Q: The target is a response regulator transcription factor from an unclassified Rubrivirga, possibly just one domain of it: MLSSPHRVFLVEDHPVMREAYAALLATEPRLVLSQSVETAEEALDALRETPCDLVLTDLRLPGMSGVDLVRRLSEERPGLPALVISAHHEEVYARRALEAGAARFLPKQGLAARLVSVILEVLDEETPEAAFIASSGG

The starting binder is a nanobody, numbered sequentially along its chain: DVQLVESGGGVVQPGGSLRLSCVASGYTSDDLIMGWYRQAPGKEREKVAHIFLFGLTAYADSAKGRFTISRDESKNTVYLQMNSLRPEDTAAYYCRAFDDEDRGEYWGQGTLVTVSS

Here is the predicted structure of the unmutated complex.
């Protein structure tokens, strides 16, 4: 039985950046860009109906921020990893993103060299099975 | 600020080739996205090609198989090799750079390509 690629859901409001992410993810056959939306609000709506294995969000979005999106996903979809991408090393926002439940906070500088490997690392490391194993039976 | 200077435009017969160059200066980002756009008279400006870091590229359907975008090793010059030119390729060609760090878009002044006898 052939393994299906991991589905990446993208939240990015700039069309040039959506094209860049699409081109970058296409270099890795284990990943597929399943859907992209421009706002966190659209993401929350779409993710109720769209299965995905990882969310990739820009920090700066119109309306709800990427950090706010991650916080909502931590509550509504525990076990769904989210990566927050930012144009700068913004340490206060990195801390806020990780505290909100982001698996990683990544600067856009140098992202082309690192994004695919970080996504694969997160999908291999962060397993919702730890939460299932820690159920009250133990 | 980023400054872009195009060169290489001119008049060429159908089936001919041209190589456009765009020299970038004044940038500080290693992740500058660069590309070529064109605008024919009476039409909207359209993407021809983008080049990303590590040689990743994207082409408009009209350019695939005939045009090649490339970047020199210093990453300050981007080229568009245009082969098998057709009259519908006649347009002003613009170099574009996008710096996502500041969300800045930068455009050159354009270079004219005319495909005619």
């Amino acid at each position: 039985m052939l393994s299906s690629p991991h589905r990446v859901f993208l939240v990015e409001d700039h069309p040039v950046m959506r094209e860049a992410y699409a081109a970058l993810l296409a270099t890795e056959p284990r990943l597929v860009l399943s859907q992209s939306v421009e706002t966190a609000e659209e993401a929350l709506d779409a993710l109720r109906e769209t299965p995905c294995d990882l969310v990739l969000t820009d920090l700066r979005l119109p309306g709800m921020s990427g950090v706010d999106l991650v916080r909502r996903l931590s509550e509504e979809r525990p076990g769904l990893p989210a990566l927050v991408i930012s144009a700068h090393h913004e340490e206060v926002y990195a801390r806020r993103a990780l505290e909100a439940g982001a698996a990683r906070f990544l600067p856009k500088q140098g992202l082309a060299a690192r994004l695919v490997s970080v996504i694969l690392e997160v999908l291999d490391e962060e397993t919702p099975e730890a939460a299932f194993i820690a159920s009250s039976g133990g | 600020d980023v400054q872009l200077v195009e060169s290489g435009g001119g008049v060429v017969q159908p089936g001919g080739s041209l190589r456009l160059s765009c020299v970038a200066s004044g940038y500080t980002s290693d992740d500058l996205i660069m590309g070529w756009y064109r605008q024919a008279p009476g039409k909207e400006r359209e993407k021809v090609a983008h080049i990303f870091l590590f040689g990743l590229t994207a082409y408009a359907d009209s350019a695939k198989g005939r045009f090649t975008i490339s970047r020199d090793e210093s990453k300050n010059t981007v080229y568009l090799q245009m082969n098998s030119l057709r009259p519908e390729d006649t347009a002003a060609y613009y170099c574009r750079a996008f710096d996502d760090e500041d969300r800045g878009e930068y455009w050159g002044q354009g270079t004219l390509v005319t495909v005619s006898s």

Where is the site?

A: It spans the target's helical residues from Val16 to Thr27 and Leu111 to Ala113, Asp58 on a strand, and loop residues including His14, Arg60 and Lys108. All structures and outcomes here are computed, so real binding may differ. Each candidate is built from, and compared with, the best design so far.

Q: The start has no reliable pose, so its contacts are unknown. Would it be predicted to bind better or worse after F98L, D102V and R103L in CDR3?

A: Worse, apparently. The pose stays uncertain, leaving no contacts to explain why.

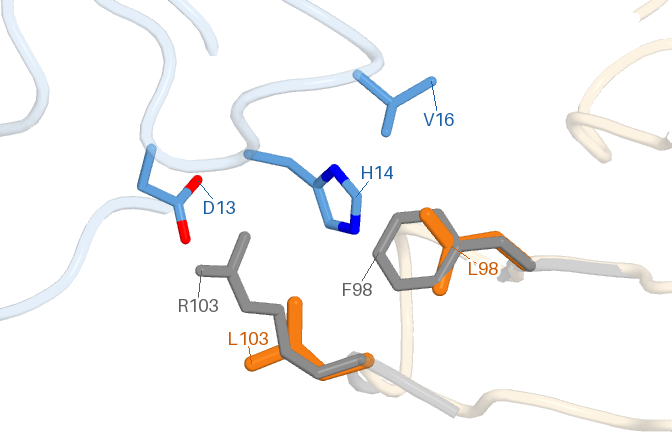
R103L and F98L near target Asp13, His14 and Val16, with the old binder overlaid on the new pose (old side chains gray, new orange, target blue). Throughout, dashed lines are the polar contacts of just the one model drawn; the discussion ignores those that don't recur across predictions.

Q: What's the predicted verdict on I33P in CDR1 with L53A and L56I in CDR2, again with no known contacts?

A: Unfavorable: weaker binding. There is still no dependable pose to interpret.

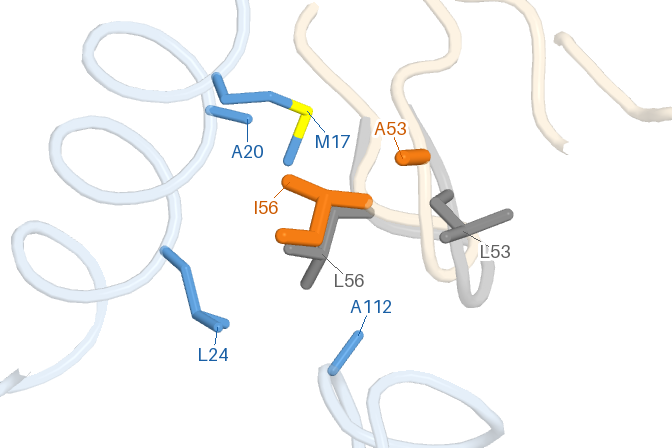
L56I and L53A near target Met17, Ala20, Leu24 and Ala112, old binder overlaid on the new pose.

Q: Is E101S, at an equally unplaced CDR3 residue, an expected help, hindrance or neither?

A: A help, and it is kept. A pose emerges, with Ser101 grazing target Arg60. Shedding a charge may matter, but so faint a contact explains little.

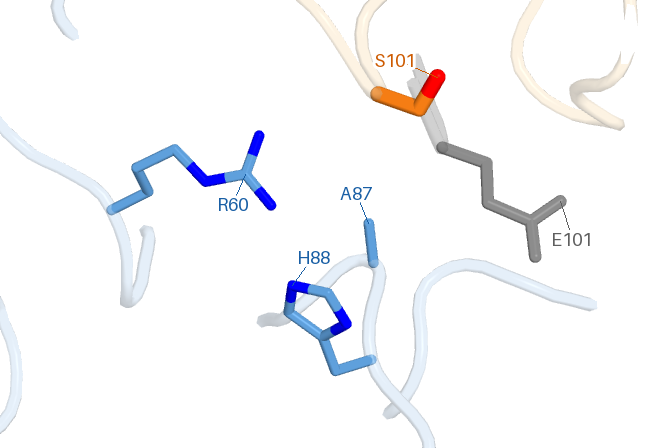
E101S near target Arg60, Ala87 and His88.

Q: In CDR2, Phe54 rests on target Ala112 and Ala58 on target Glu19. Sort F54P with A58S: predicted stronger, weaker or unchanged?

A: Stronger, and both stay. Pro54 has no stable contact, but Ser58 adds a hydrogen bond to Glu19, plausibly contributing to the gain.

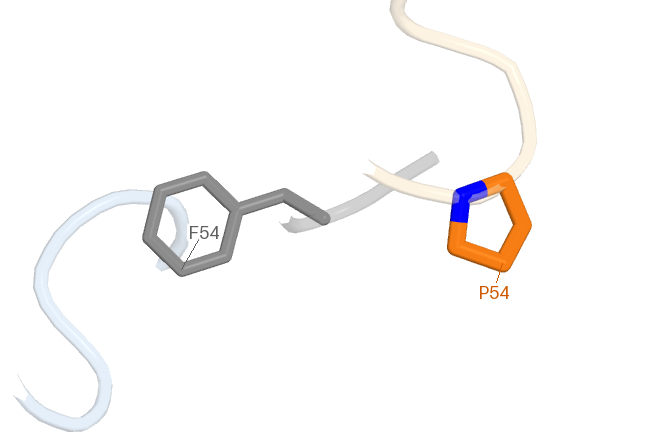
F54P, old binder overlaid on the new pose, with no target residue close enough to draw.

Q: Leu56 touches target Ala23 and Leu24, and Phe98 target His14, Val16 and Met17. In the model, do L56V and F98Y tighten or loosen the complex?

A: They tighten it and carry forward. Tyr98 keeps the same partners, Val56 touches only Ala23, and binder Arg103 loses a salt bridge to target Glu12. These contacts don't explain the gain.

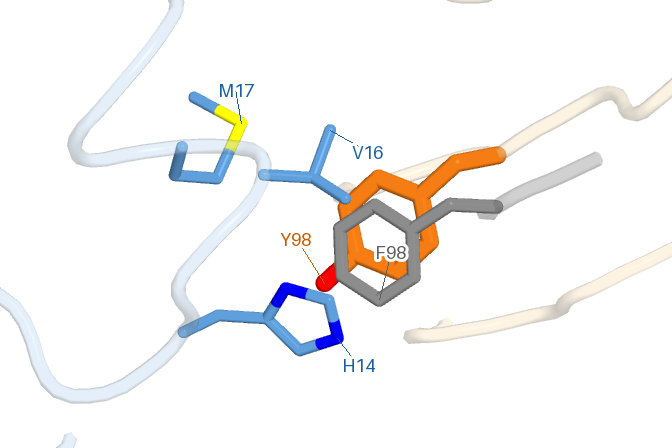
F98Y against target His14, Val16 and Met17.

Q: Asp31 touches target Gln109 and hydrogen-bonds to the target's Gly110 backbone; His50 hydrogen-bonds to target Glu19. Is the D31S, H50Y variant predicted to bind better?

A: No, predicted worse. Ser31 loses contact, and Tyr50 lies against target Val16 and Glu19 without the hydrogen bond. Those losses probably outweigh a new bond from binder Glu105 to target His14.

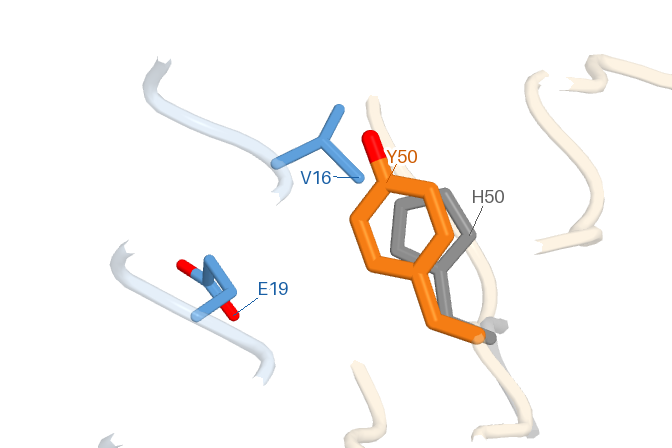
H50Y beside target Val16 and Glu19.

Q: Phe52 covers target Glu19, Ala20 and Ala23, and Tyr98 target His14, Val16 and Met17. Is predicted binding better or worse after F52L and Y98F?

A: Worse. Leu52 misses Ala23, Phe98 misses Val16, and binder Asp31 loses its bond to target Gly110. Smaller side chains may cover the helix less well.

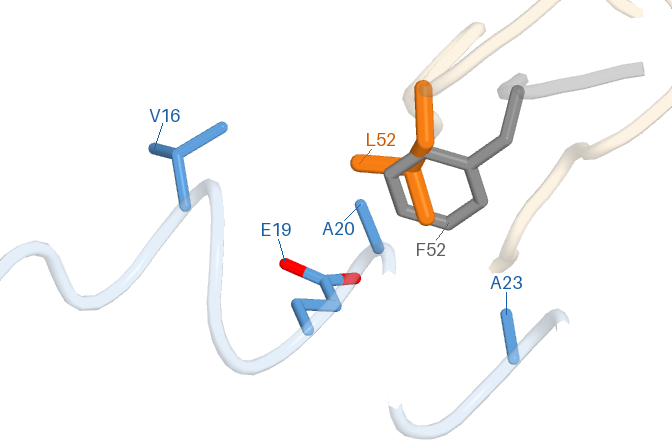
F52L near target Val16, Glu19, Ala20 and Ala23.

Q: Neither Ser101 nor Glu105 now holds a steady contact. What's the computed verdict on S101I with E105D?

A: Favorable: stronger binding, so both are kept. Ile101 settles against target Lys108 and Gln109, while Asp105 stays free. Binder Ile33 gains target Met17, and His50 gains target Val16. The added packing likely helps.

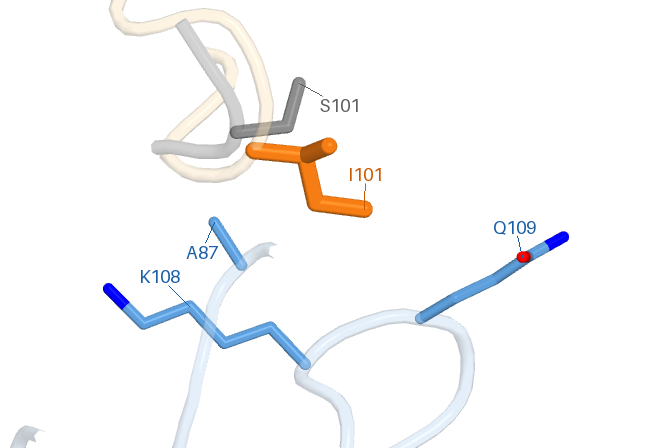
S101I near target Ala87, Lys108 and Gln109.

Q: Thr28 has no steady partner, and Ile33 touches target Val16 and Met17. Asp100 touches Met17 and salt-bridges target Lys108, but sits near target Glu12 and Asp58. Should T28I, I33V and D100N help or hinder?

A: They are predicted to help, and all carry forward. Ile28 stays free and Val33 keeps the same partners. Asn100 hydrogen-bonds to target Tyr21 and Lys108, with a backbone bond to Lys108 too. Binder Arg103 gains a salt bridge to target Asp58, and Phe52 shifts from target Glu19 and Ala23 to Met17 and Ala112. A neutral amide plausibly avoids repulsion from the nearby acids, though no edit is isolated.

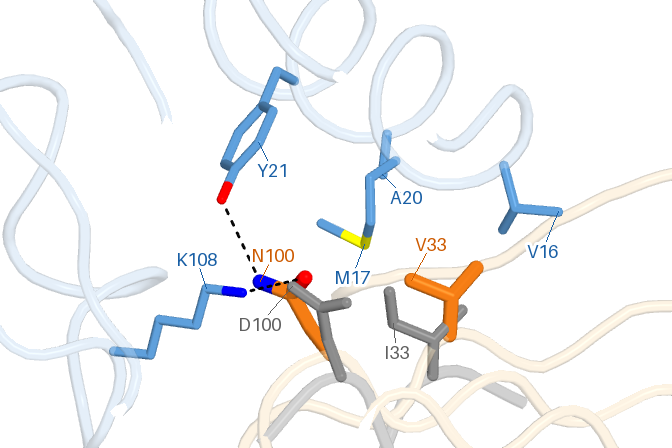
D100N and I33V near target Val16, Met17, Ala20, Tyr21 and Lys108.

Q: Val33 and Tyr98 share target Val16 and Met17, Tyr98 also meets target His14, and Leu53 touches target Ala112. Which predicted bin fits V33L, L53G and Y98P: stronger, weaker or unchanged?

A: Much weaker. Leu33 adds target Ala20, but Gly53 only brushes Ala112 and Pro98 loses Val16. Binder Phe52 and Asn100 both leave Met17, suggesting disrupted hydrophobic packing.

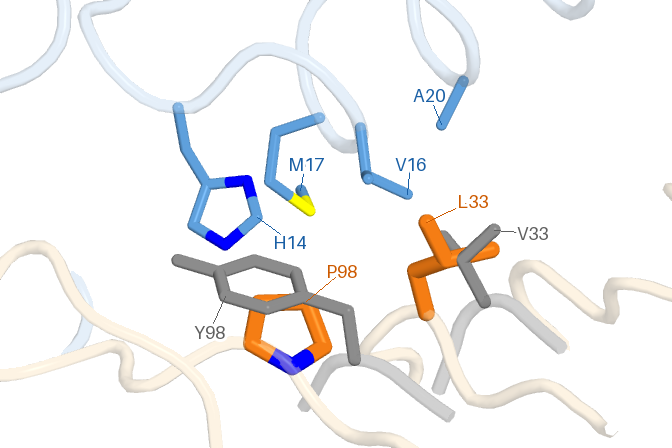
V33L and Y98P near target His14, Val16, Met17 and Ala20.

Q: Asn100 bonds to target Tyr21 and Lys108. Arg103 salt-bridges target Asp13 and Asp58, despite nearby target Arg60 and Lys108. Do N100S and R103L tighten or loosen the modelled complex?

A: They loosen it. Ser100 keeps only its packing on target Met17, and Leu103 has no steady partner. Losing that polar network is the likely cost.

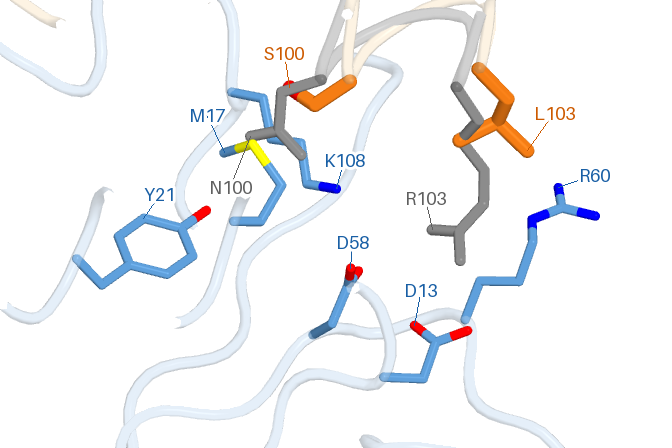
N100S and R103L near target Asp13, Met17, Tyr21, Asp58, Arg60 and Lys108.

Q: Binder Ser58 hydrogen-bonds to target Glu19, and Asn100 to target Tyr21 and Lys108. Is the S58R, N100D variant predicted to bind better?

A: No, far worse. Arg58 reaches target Ala23 and the Ala22 backbone but loses the Glu19 bond. Asp100 salt-bridges Lys108, yet loses Tyr21 and again faces target Glu12 and Asp58. Lost bonds and repulsion may both contribute.

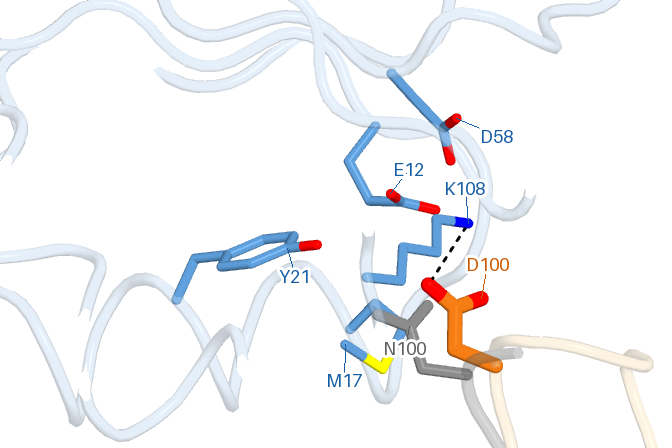
N100D among target Glu12, Met17, Tyr21, Asp58 and Lys108.

Q: Ile101 leans on target Gln109. Is predicted binding better or worse after I101T?

A: Worse. Thr101 still touches Gln109, and binder Asp31 joins it. Since this edit stands alone, isoleucine's larger nonpolar surface probably matters.

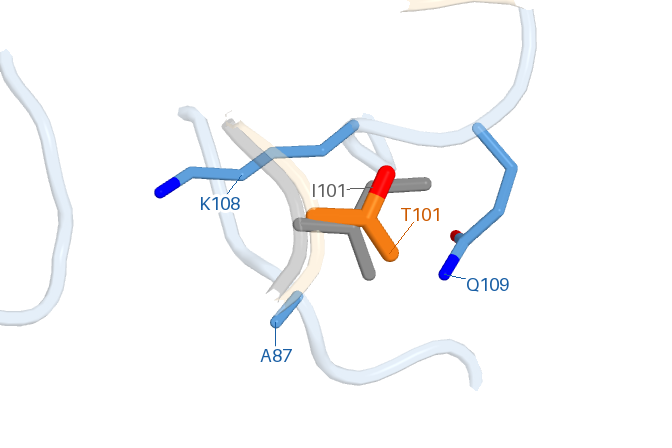
I101T near target Ala87, Lys108 and Gln109.

Q: Leu53 touches target Ala112, and Asn100 bonds to target Tyr21 and Lys108. What's the predicted verdict on L53N with N100A?

A: Unfavorable: weaker binding. Asn53 still meets Ala112, but puts a polar group against a methyl. Ala100 keeps its packing and backbone bond without the side-chain hydrogen bonds. Either could be responsible.

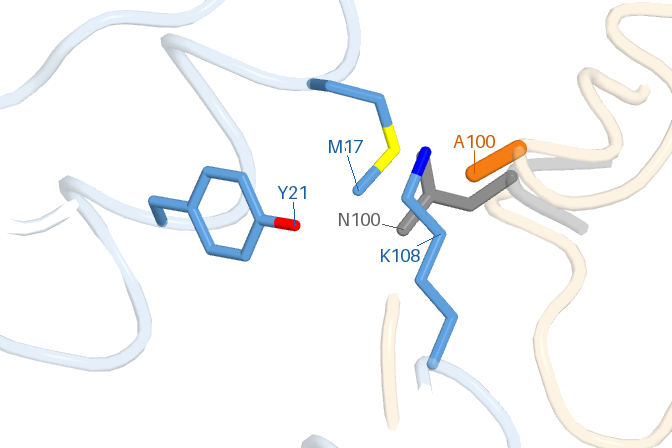
N100A near target Met17, Tyr21 and Lys108.

Q: Leu53 meets target Ala112, Ile101 meets target Gln109, and Asp105 skims target His14. Are L53D, I101F and D105S an expected help or hindrance?

A: A large hindrance. Asp53 places charge against Ala112, Phe101 moves to target Ala87, and Ser105 loses contact. Binder Asn100 also loses its bond to target Tyr21, perhaps because the bulky ring shifts CDR3.

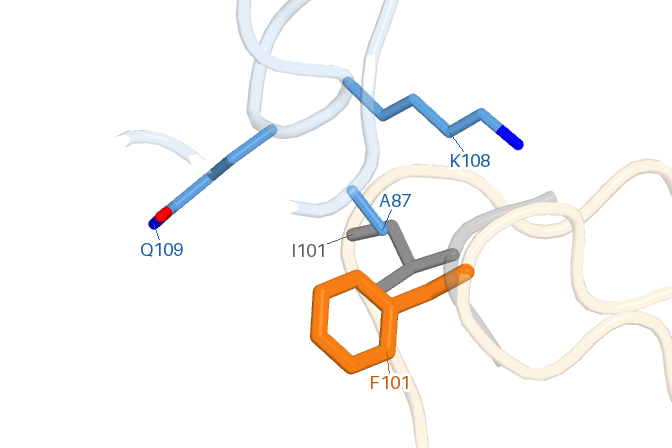
I101F near target Ala87, Lys108 and Gln109.

Q: Phe52 nestles against target Met17, Ala20 and Ala112, and binder Ser58 bonds to target Glu19. Sort F52N with S58R: predicted stronger, weaker or unchanged?

A: Much weaker, with no trustworthy pose left. Removing a ring from a hydrophobic patch is a plausible cause, but Arg58 also features in the earlier sharp drop.

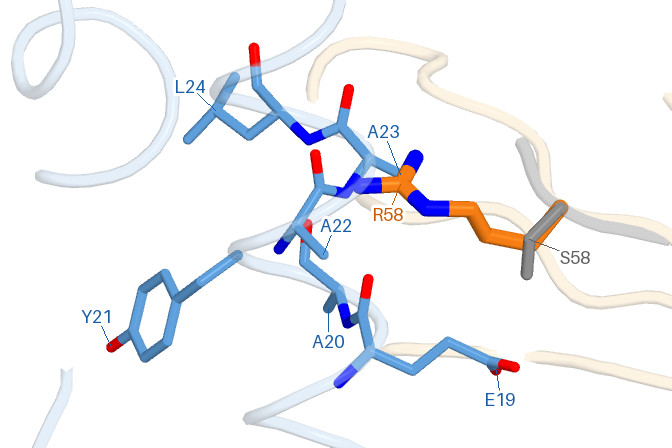
S58R near target Glu19 through Leu24, with the variant overlaid on the earlier pose.

Q: Arg96 brushes target His14 and Val16, and Asp105 brushes His14. In the model, do R96V and D105R tighten or loosen the complex?

A: They loosen it greatly. Neither new residue holds a contact. Binder Phe52 loses target Met17, Asn100 its bond to target Tyr21, and Arg103 its packing on target Arg60. The original pair may support CDR3's shape.

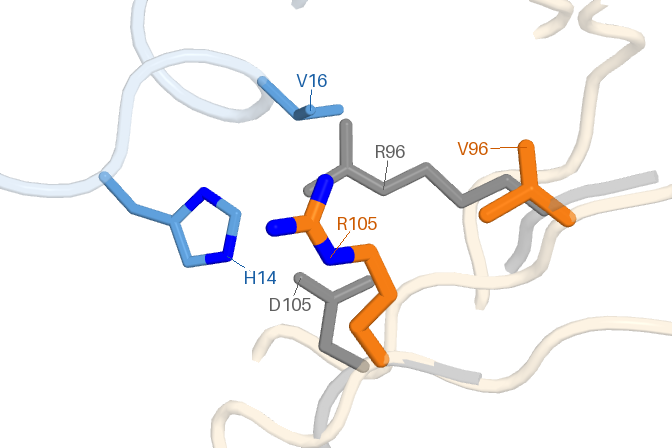
R96V and D105R near target His14 and Val16.

Q: Which design is best overall?

A: The one carrying T28I, I33V, F54P, L56V, A58S, F98Y, D100N, S101I (following E101S) and E105D. It is predicted to bind far better than the start, with a confident interface: DVQLVESGGGVVQPGGSLRLSCVASGYISDDLVMGWYRQAPGKEREKVAHIFLPGVTSYADSAKGRFTISRDESKNTVYLQMNSLRPEDTAAYYCRAYDNIDRGDYWGQGTLVTVSS

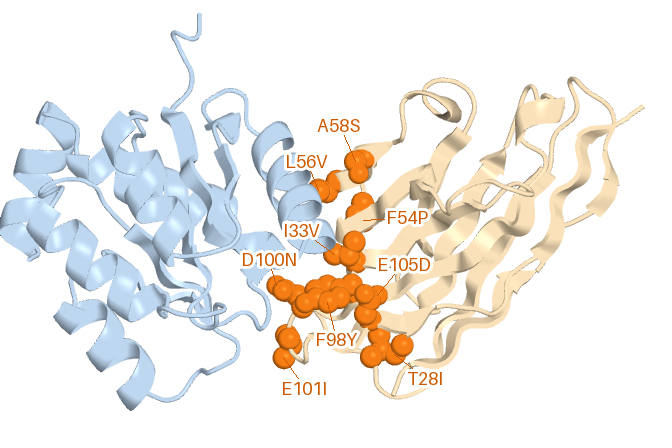
The whole final complex, target pale blue and binder pale orange, with side chains that differ from the start as orange spheres.

Q: What does this target want from a binder?

A: The predictions favor nonpolar and aromatic packing: binder Val33, Phe52 and Tyr98 around target Val16 and Met17, Leu53 on target Ala112, Val56 on target Ala23 and Leu24, and Ile101 on target Gln109. They also favor matched polar partners: binder Lys47, His50 and Ser58 for target Glu19, neutral Asn100 for target Tyr21 and Lys108, and Arg103 for target Asp13 and Asp58.

They disfavor threonine at 101. With less certainty, because these edits come in groups, they disfavor shrinking 52, polar residues at 53, arginine at 58, proline at 98, aspartate or smaller residues at 100, a ring at 101, and replacing Arg96 and Asp105 together.